Mutating a minibinder against a MarR family regulator

The starting design is a 66-residue minibinder, two helices joined by an aspartate-rich loop, set against a MarR family transcriptional regulator from Tomitella. All structures and effects on binding here are computed, not measured.

Target: MIEAEQAGVILGEMVEIGRAFRTAGRRSRERGLTGTKFSVLQQLRESDTRLTGLAERLELSAPVTSRAVQALECEKLAERNPDPDDARAVRISITEAGLAYLTARERAAVTAFTEHLGEWSPDEAARTIETLRTLRGKLTRAFDDLDTAALRAGDRAGARG

Starting binder: NPLLRYLRAYLRVAARYFDFGFFGDDDDDDDGDADDDAFEELDRAFDKADDAFQRAFREWRRELRR

Predicted starting complex, target first:
């Protein structure tokens, strides 16, 4: 059984990693780099979707999402097509050029990430991978348990909604 | 249980910054306005999620000392 203080340290470190992501993102933005194109295309690679679904997945407003999609369409990285299930609706999908863009950005990111990590030994990298996979599995289970508990609590209280 | 719920929300927002930090593109043209607005929305969401988590985390640690 892990001690409560150790659990607190793990939680704190995860949050500090999130703050590191924000710092990295802010620095990239200050250098004039953009990340919205990648974010949108990454979601579309997983599945076609309507604008509202895309905005929801990205945690962005519909107007901001719409402008990002328009920019991608102008570059021919994404396209709109009629929704096969509802002729009045449109779905946004990634193009072949969009997939090539993602692949190129991913390759560049791996190169840059390697340089940013400094000189990790192969043993250090292997231990880090193992630890991260274990942590990811535990978090996924914990979050799934939250959803199950909320569903069961909602079922008991759900007579009232 | 509130601590884990706040952690999940925090991590979801933090992940959006990963795209900027590691997959950012030197796009020389037109995208600045949309990207600036997205970044601004993410910053507000991050501050909200981080504040909520930090308050819950401090309370959780305080209860452990009892």
């Amino acid at each position: 059984m892990i001690e409560a203080e150790q659990a607190g340290v793990i939680l704190g470190e995860m949050v500090e990693i999130g703050r590191a992501f924000r710092t990295a993102g802010r620095r990239s933005r200050e250098r004039g780099l953009t990340g919205t194109k990648f974010s949108v295309l990454q979601q579309l690679r997983e599945s076609d979707t309507r604008l509202t679904g895309l905005a929801e997945r990205l945690e962005l407003s519909a107007p901001v999402t719409s402008r990002a999609v328009q920019a991608l369409e102008c570059e021919k990285l994404a396209e709109r097509n009629p929704d096969p299930d509802d002729a009045r609706a449109v779905r946004i999908s990634i193009t072949e050029a969009g997939l090539a863009y993602l692949t190129a950005r991913e390759r560049a990111a791996v190169t840059a990430f390697t340089e940013h990590l400094g000189e990790w030994s192969p043993d250090e990298a292997a231990r880090t991978i193992e630890t991260l996979r274990t942590l990811r599995g535990k978090l996924t289970r914990a979050f799934d348990d939250l959803d199950t508990a909320a569903l069961r609590a909602g079922d008991r209280a759900g007579a009232r909604g | 249980n509130p601590l884990l719920r706040y952690l999940r929300a925090y991590l979801r927002v933090a992940a959006r910054y990963f795209d900027f930090g590691f997959f950012g593109d030197d796009d020389d043209d037109d995208d600045g306005d949309a990207d600036d607005d997205a970044f601004e929305e993410l910053d507000r969401a991050f501050d909200k999620a981080d504040d909520a988590f930090q308050r819950a985390f401090r309370e959780w640690r305080r209860e452990l000392r009892r």

Both binder helices lie along the target's first helix, around V15, G18 and F21. The second presents acidic side chains to target R19, R22, R26 and R29, while the loop passes target T34, K37 and R105. Each round mutates the reference, the best design so far.

Round 1 makes Y17Q+F22L+G24D. Binder Y17 packs against target F21 and R22, binder F22 meets target F113, and the G24 backbone hydrogen-bonds to target R105. The computed effect on binding is strongly negative, and the starting design remains the reference. No reliable pose emerges, so lost aromatic packing and lost glycine flexibility are only possible explanations.

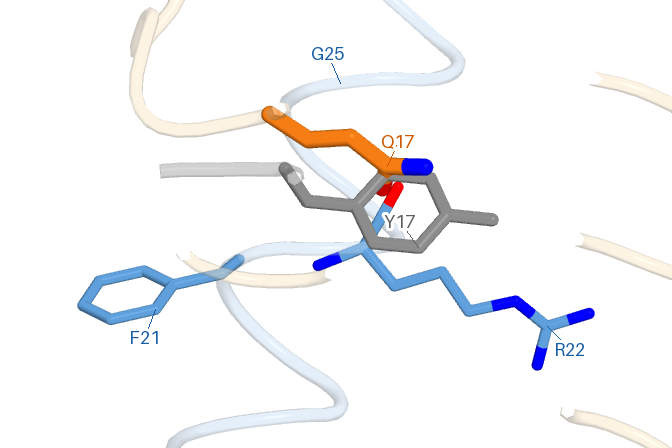
Y17Q beside target F21, R22 and G25, with the old side chain gray, the new one orange and target residues blue. The close-ups each come from a single predicted structure, whose polar contacts are dashed; a bond that most other predictions lack is treated as absent in the text.

Round 2 makes D35E. Early in the second helix, binder D35 touches target T34 and hydrogen-bonds to target G35 and T36. Predicted binding is higher, and this becomes the reference. Glutamate keeps those contacts and also packs against target R29. Its extra methylene probably supplies useful reach, even though salt bridges to target E59 and R105 disappear elsewhere.

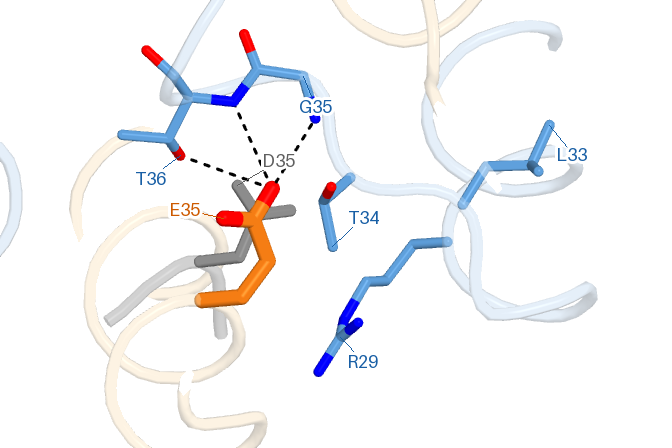
D35E with target R29, T34, G35 and T36.

Round 3 makes R16Q+D25E. Binder R16 rests on target L58, and D25, in the loop, contacts target T34, Y101 and R105. Predicted affinity falls, so neither mutation is kept. Q16 adds a hydrogen bond to the target L58 backbone, and E25 a salt bridge to target R105. These apparent gains leave the decline unexplained.

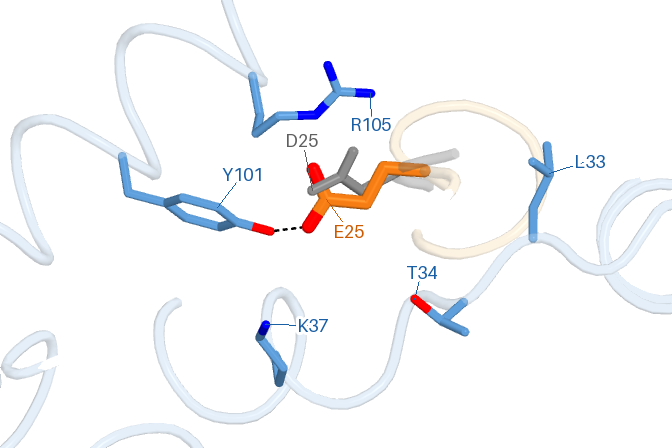
D25E with target T34, Y101 and R105.

Round 4 makes D19E+E35D+F57Y. Binder D19 contacts target F38 and S39, E35 spans target R29 and T34 to T36, and F57 lies on target G8 and L11. The binder is expected to grip more loosely than the reference, which stays. E19 keeps the same partners and Y57 adds a hydrogen bond to target G8, but D35 loses target R29. Given round 2, that shortening is the likeliest cause.

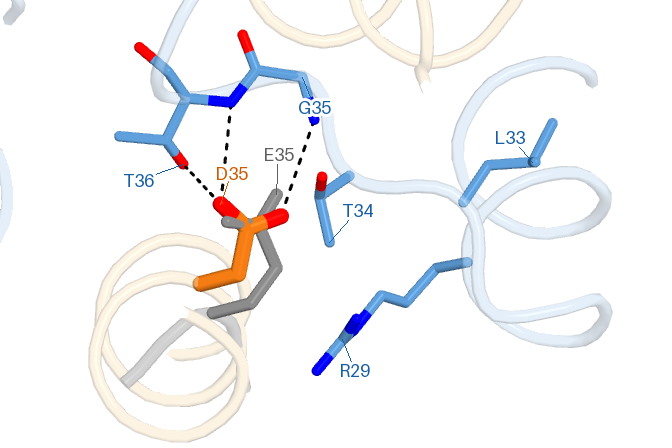
E35D with target R29, T34, G35 and T36.

Round 5 makes D25N+E41K+D50E. Binder D25 hydrogen-bonds to target T34 and Y101, E41 contacts target S61 and V64, and D50 pairs with target R19. The computed effect is negative, and the set is dropped. E50 keeps its salt bridge, but N25 loses target Y101 and K41 gives up the hydrogen bonds to target S61. Removing carboxylates, which are strong hydrogen-bond acceptors, may account for this.

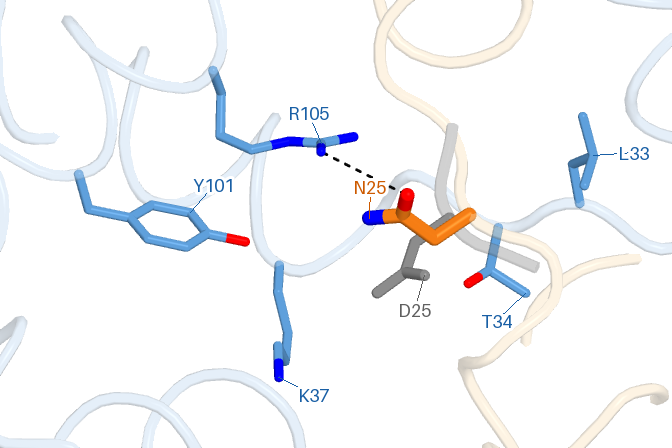
D25N with target T34, Y101 and R105.

Round 6 makes F20Y+G21A+F23Y at the end of the first helix. Binder F20 sits on target G35 and T36, G21 hydrogen-bonds through its backbone to target S28, and F23 lies against target F38, E106 and A109. Modelled binding is higher, and all three enter the reference. Y20 hydrogen-bonds to target T36 and packs across target G25, R29, T34 and G35. A21 touches target A24, and Y23 adds packing on target R105. Tyrosine plausibly suits these partly polar surfaces, and alanine favors a helix, but their contributions cannot be separated.

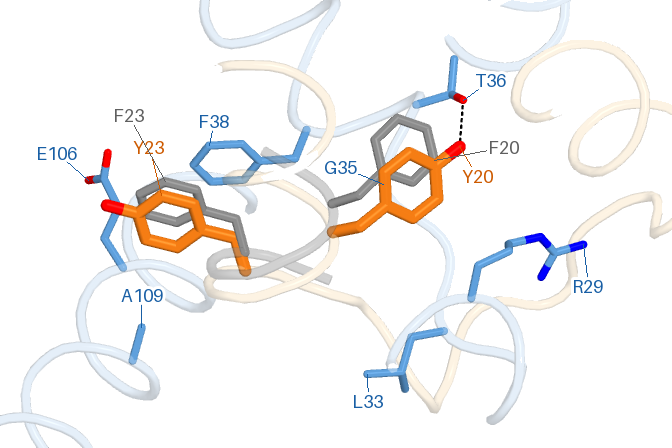
F20Y+F23Y with target R29, G35, T36, F38, E106 and A109.

Round 7 makes A34L, where the binder's alanine only grazes target R67. Predicted affinity stays about level, and the reference keeps alanine. Leucine reaches target R67 and A68, while binder E35 loses its hydrogen bond to target G35. The gain and loss may cancel.

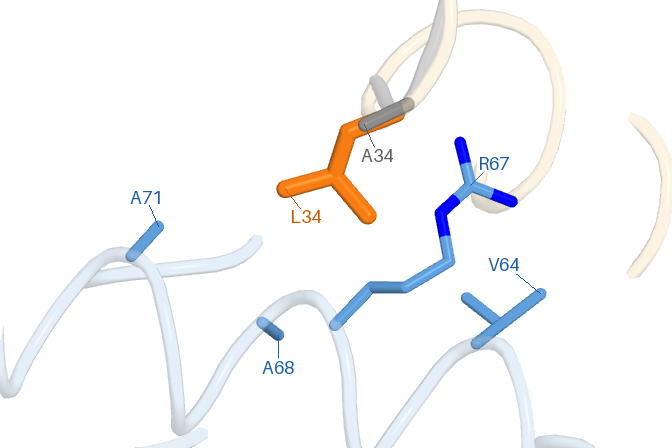
A34L with target V64, R67 and A68.

Round 8 makes R12N+F18L. Binder R12 touches target R57 and forms a salt bridge with target E59, while binder F18 packs on target F21. The binder is expected to grip more tightly, and this becomes the reference. N12 has no stable partner, and L18 still meets target F21. Leucine may fit that ring more comfortably, but the contacts do not explain the gain.

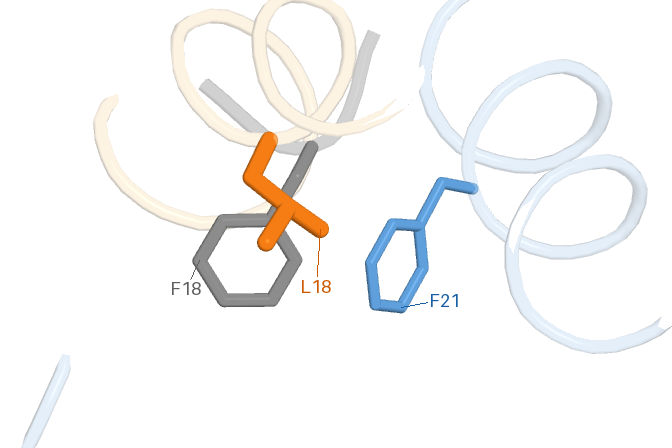
F18L with target F21.

Round 9 makes R8E+L18F. Binder R8 packs on target F143 and pairs with target D147, and L18 touches target F21. The computed effect is negative, so the reference holds. Both packing contacts persist, but E8 loses the salt bridge and puts a negative charge near the target's aspartate. That mismatch, the return of phenylalanine, or both could be responsible.

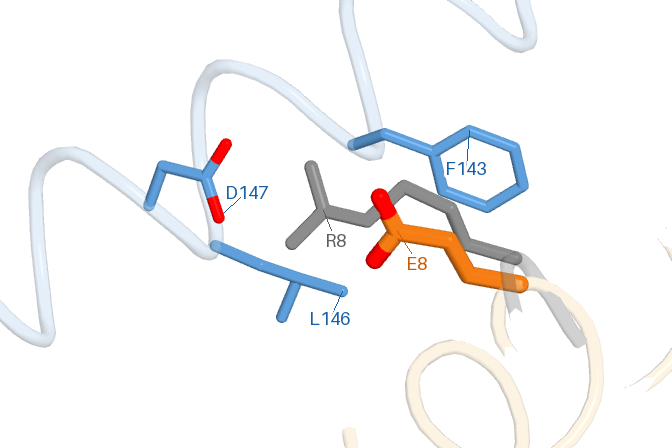
R8E with target F143, L146 and D147.

Round 10 makes Y20S+A38N. Binder Y20 covers the target from G25 to T36, and binder A38 touches target T36. Predicted binding is much lower, and the pair is discarded. S20 makes only a hydrogen bond to the target G35 backbone, while N38 packs on target L60 and V64 instead. Serine probably leaves empty the broad space the ring filled.

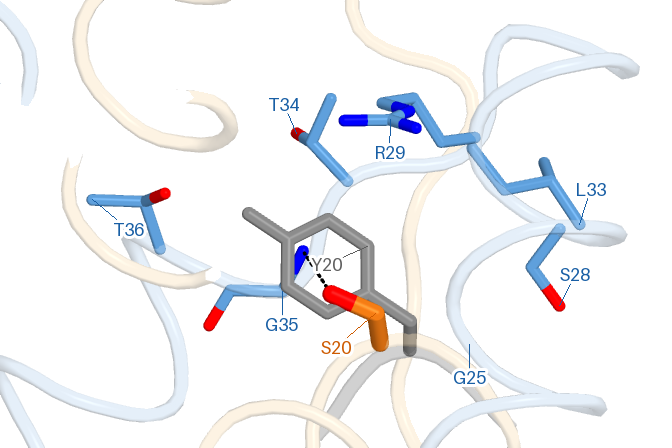
Y20S with target G25, R29, T34, G35 and T36.

Round 11 makes Y17S+W60V. Binder Y17 lies across target F21, R22 and G25, and W60 covers target A7 and G8. Modelled affinity falls, leaving the reference unchanged. S17 retains only target F21, and V60 makes no lasting contact. Glycine and alanine leave shallow hollows on a helix, which large rings likely fill better than these replacements.

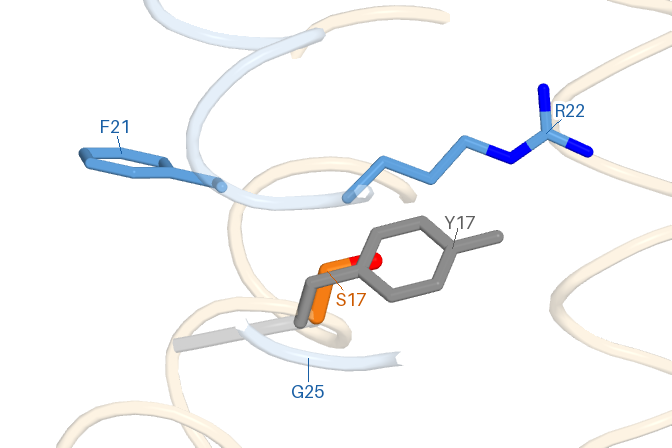
Y17S with target F21, R22 and G25.

Round 12 makes L11E+A21S+F53Y. Binder L11 brushes target M14, L139 and F143, A21 touches target A24, and F53 packs on target V15. The expected grip is far looser, and nothing carries forward. S21 and Y53 keep their partners, while E11 only skims target M14. Each mutation adds polarity beside nonpolar surface, and the charge at position 11 may be especially costly to shield from water.

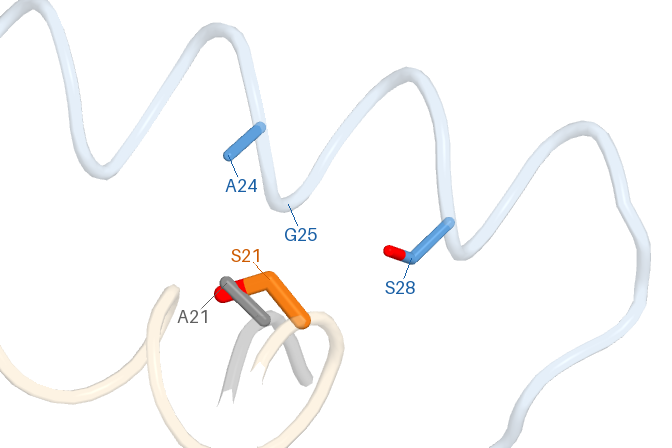
A21S with target A24, G25 and S28.

Round 13 makes A14L+D30E+L64R. Binder A14 faces target G18, D30 pairs with target K37, and L64 rests on target A4. The computed effect is negative, and the reference stands. L14 and R64 keep their partners, but E30 loses the salt bridge and binder Y10 loses several contacts. Leucine may crowd the closely packed helices, though its effect is not isolated.

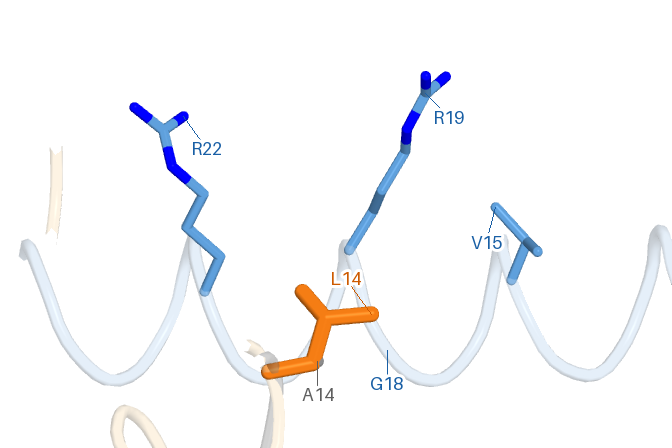
A14L with target V15, G18, R19 and R22.

Round 14 makes A14G+D47S. Binder A14 touches target G18, and D47 forms a salt bridge with target R22. Predicted binding is lower, so both are set aside. G14 no longer packs on target G18, and S47 scarcely reaches the arginine. The lost charge pair may matter, and with round 13 this hints that alanine is a good size for position 14.

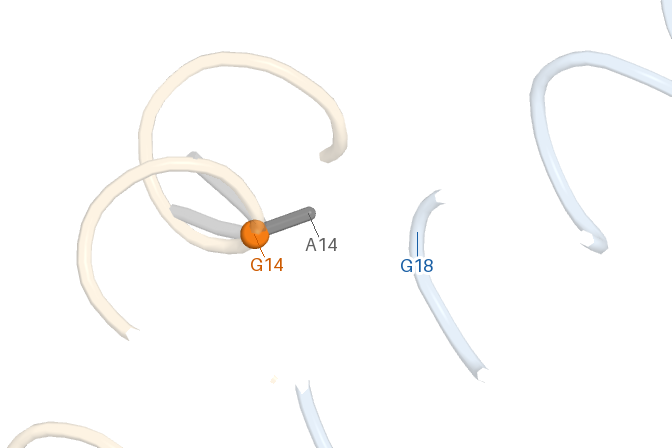
A14G with target G18.

Round 15 makes Y10F+A34L. Binder Y10 packs on target V15 and G18 and hydrogen-bonds to the backbone of target V15 and R19, while A34 grazes target R67. Predicted affinity stays about level, and the reference is retained. F10 keeps the packing without the hydrogen bonds, and L34 again reaches target R67 and A68. Since A34L alone changed little, the tyrosine hydroxyl appears dispensable.

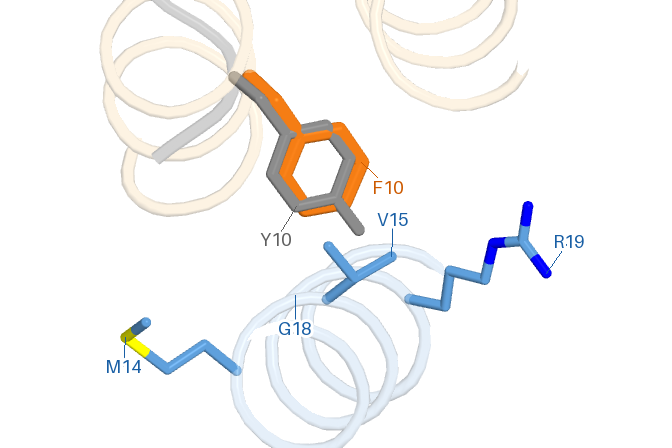
Y10F with target V15, G18 and R19.

Round 16 makes L18M+D28I+D43Y. Binder L18 meets target F21, D28 hydrogen-bonds to target T34 and pairs with target K37, and D43 pairs with target R22 and R26. The binder is expected to grip more loosely, so the reference stays. M18 still packs, but I28 has no stable contact and Y43 barely reaches target R22. Losing acids opposite basic residues is the likely cost.

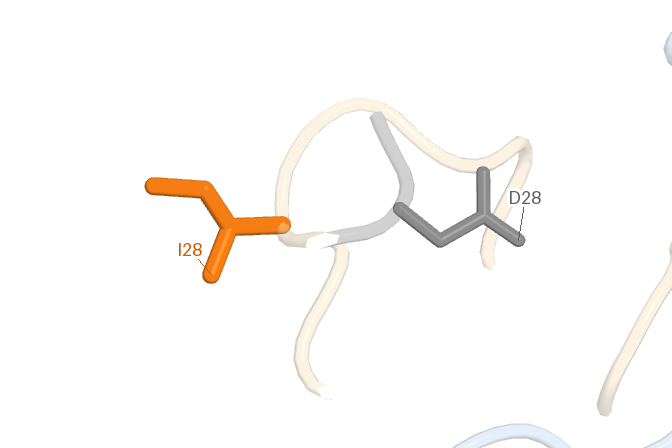
D28I, with the old binder laid onto the new pose and no target residue close enough to be drawn.

The best design overall is the reference from round 8, carrying R12N+F18L+F20Y+G21A+F23Y+D35E. It has a confidently modelled interface and is predicted to bind far better than the start.

Final binder: NPLLRYLRAYLNVAARYLDYAFYGDDDDDDDGDAEDDAFEELDRAFDKADDAFQRAFREWRRELRR

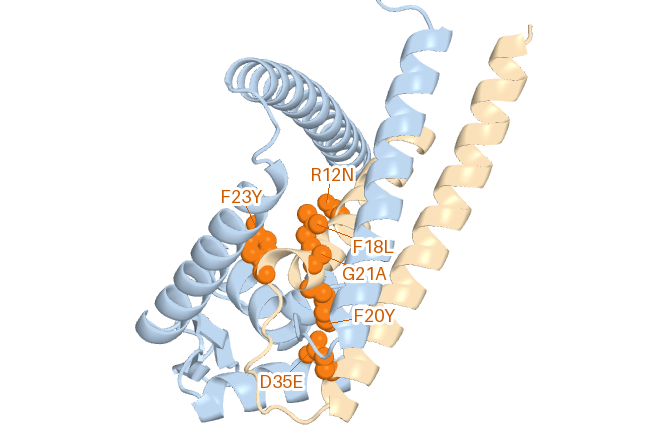
The whole final complex, with the target pale blue, the binder pale orange and side chains that differ from the start as orange spheres.

For this target, the predictions favor large rings over shallow surfaces: binder Y20 across target G25, R29 and G35, Y17 on target F21 and R22, Y23 against target F38, and W60 over target A7 and G8. Tyrosine or phenylalanine serves at binder position 10. Alanine appears to suit positions 14 and 21, and leucine positions 11 and 18.

They also favor complementary charge and reach. The clearest case, tested alone, is glutamate at binder position 35, long enough to meet target R29. Evidence from combined mutations supports binder D28 and D30 by target K37, D43 and D47 by target R22, D25 by target Y101, E41 by target S61, and R8 opposite target D147. They argue against shrinking the rings at 17, 20 and 60, removing these charges, or adding polarity against the target's nonpolar patches.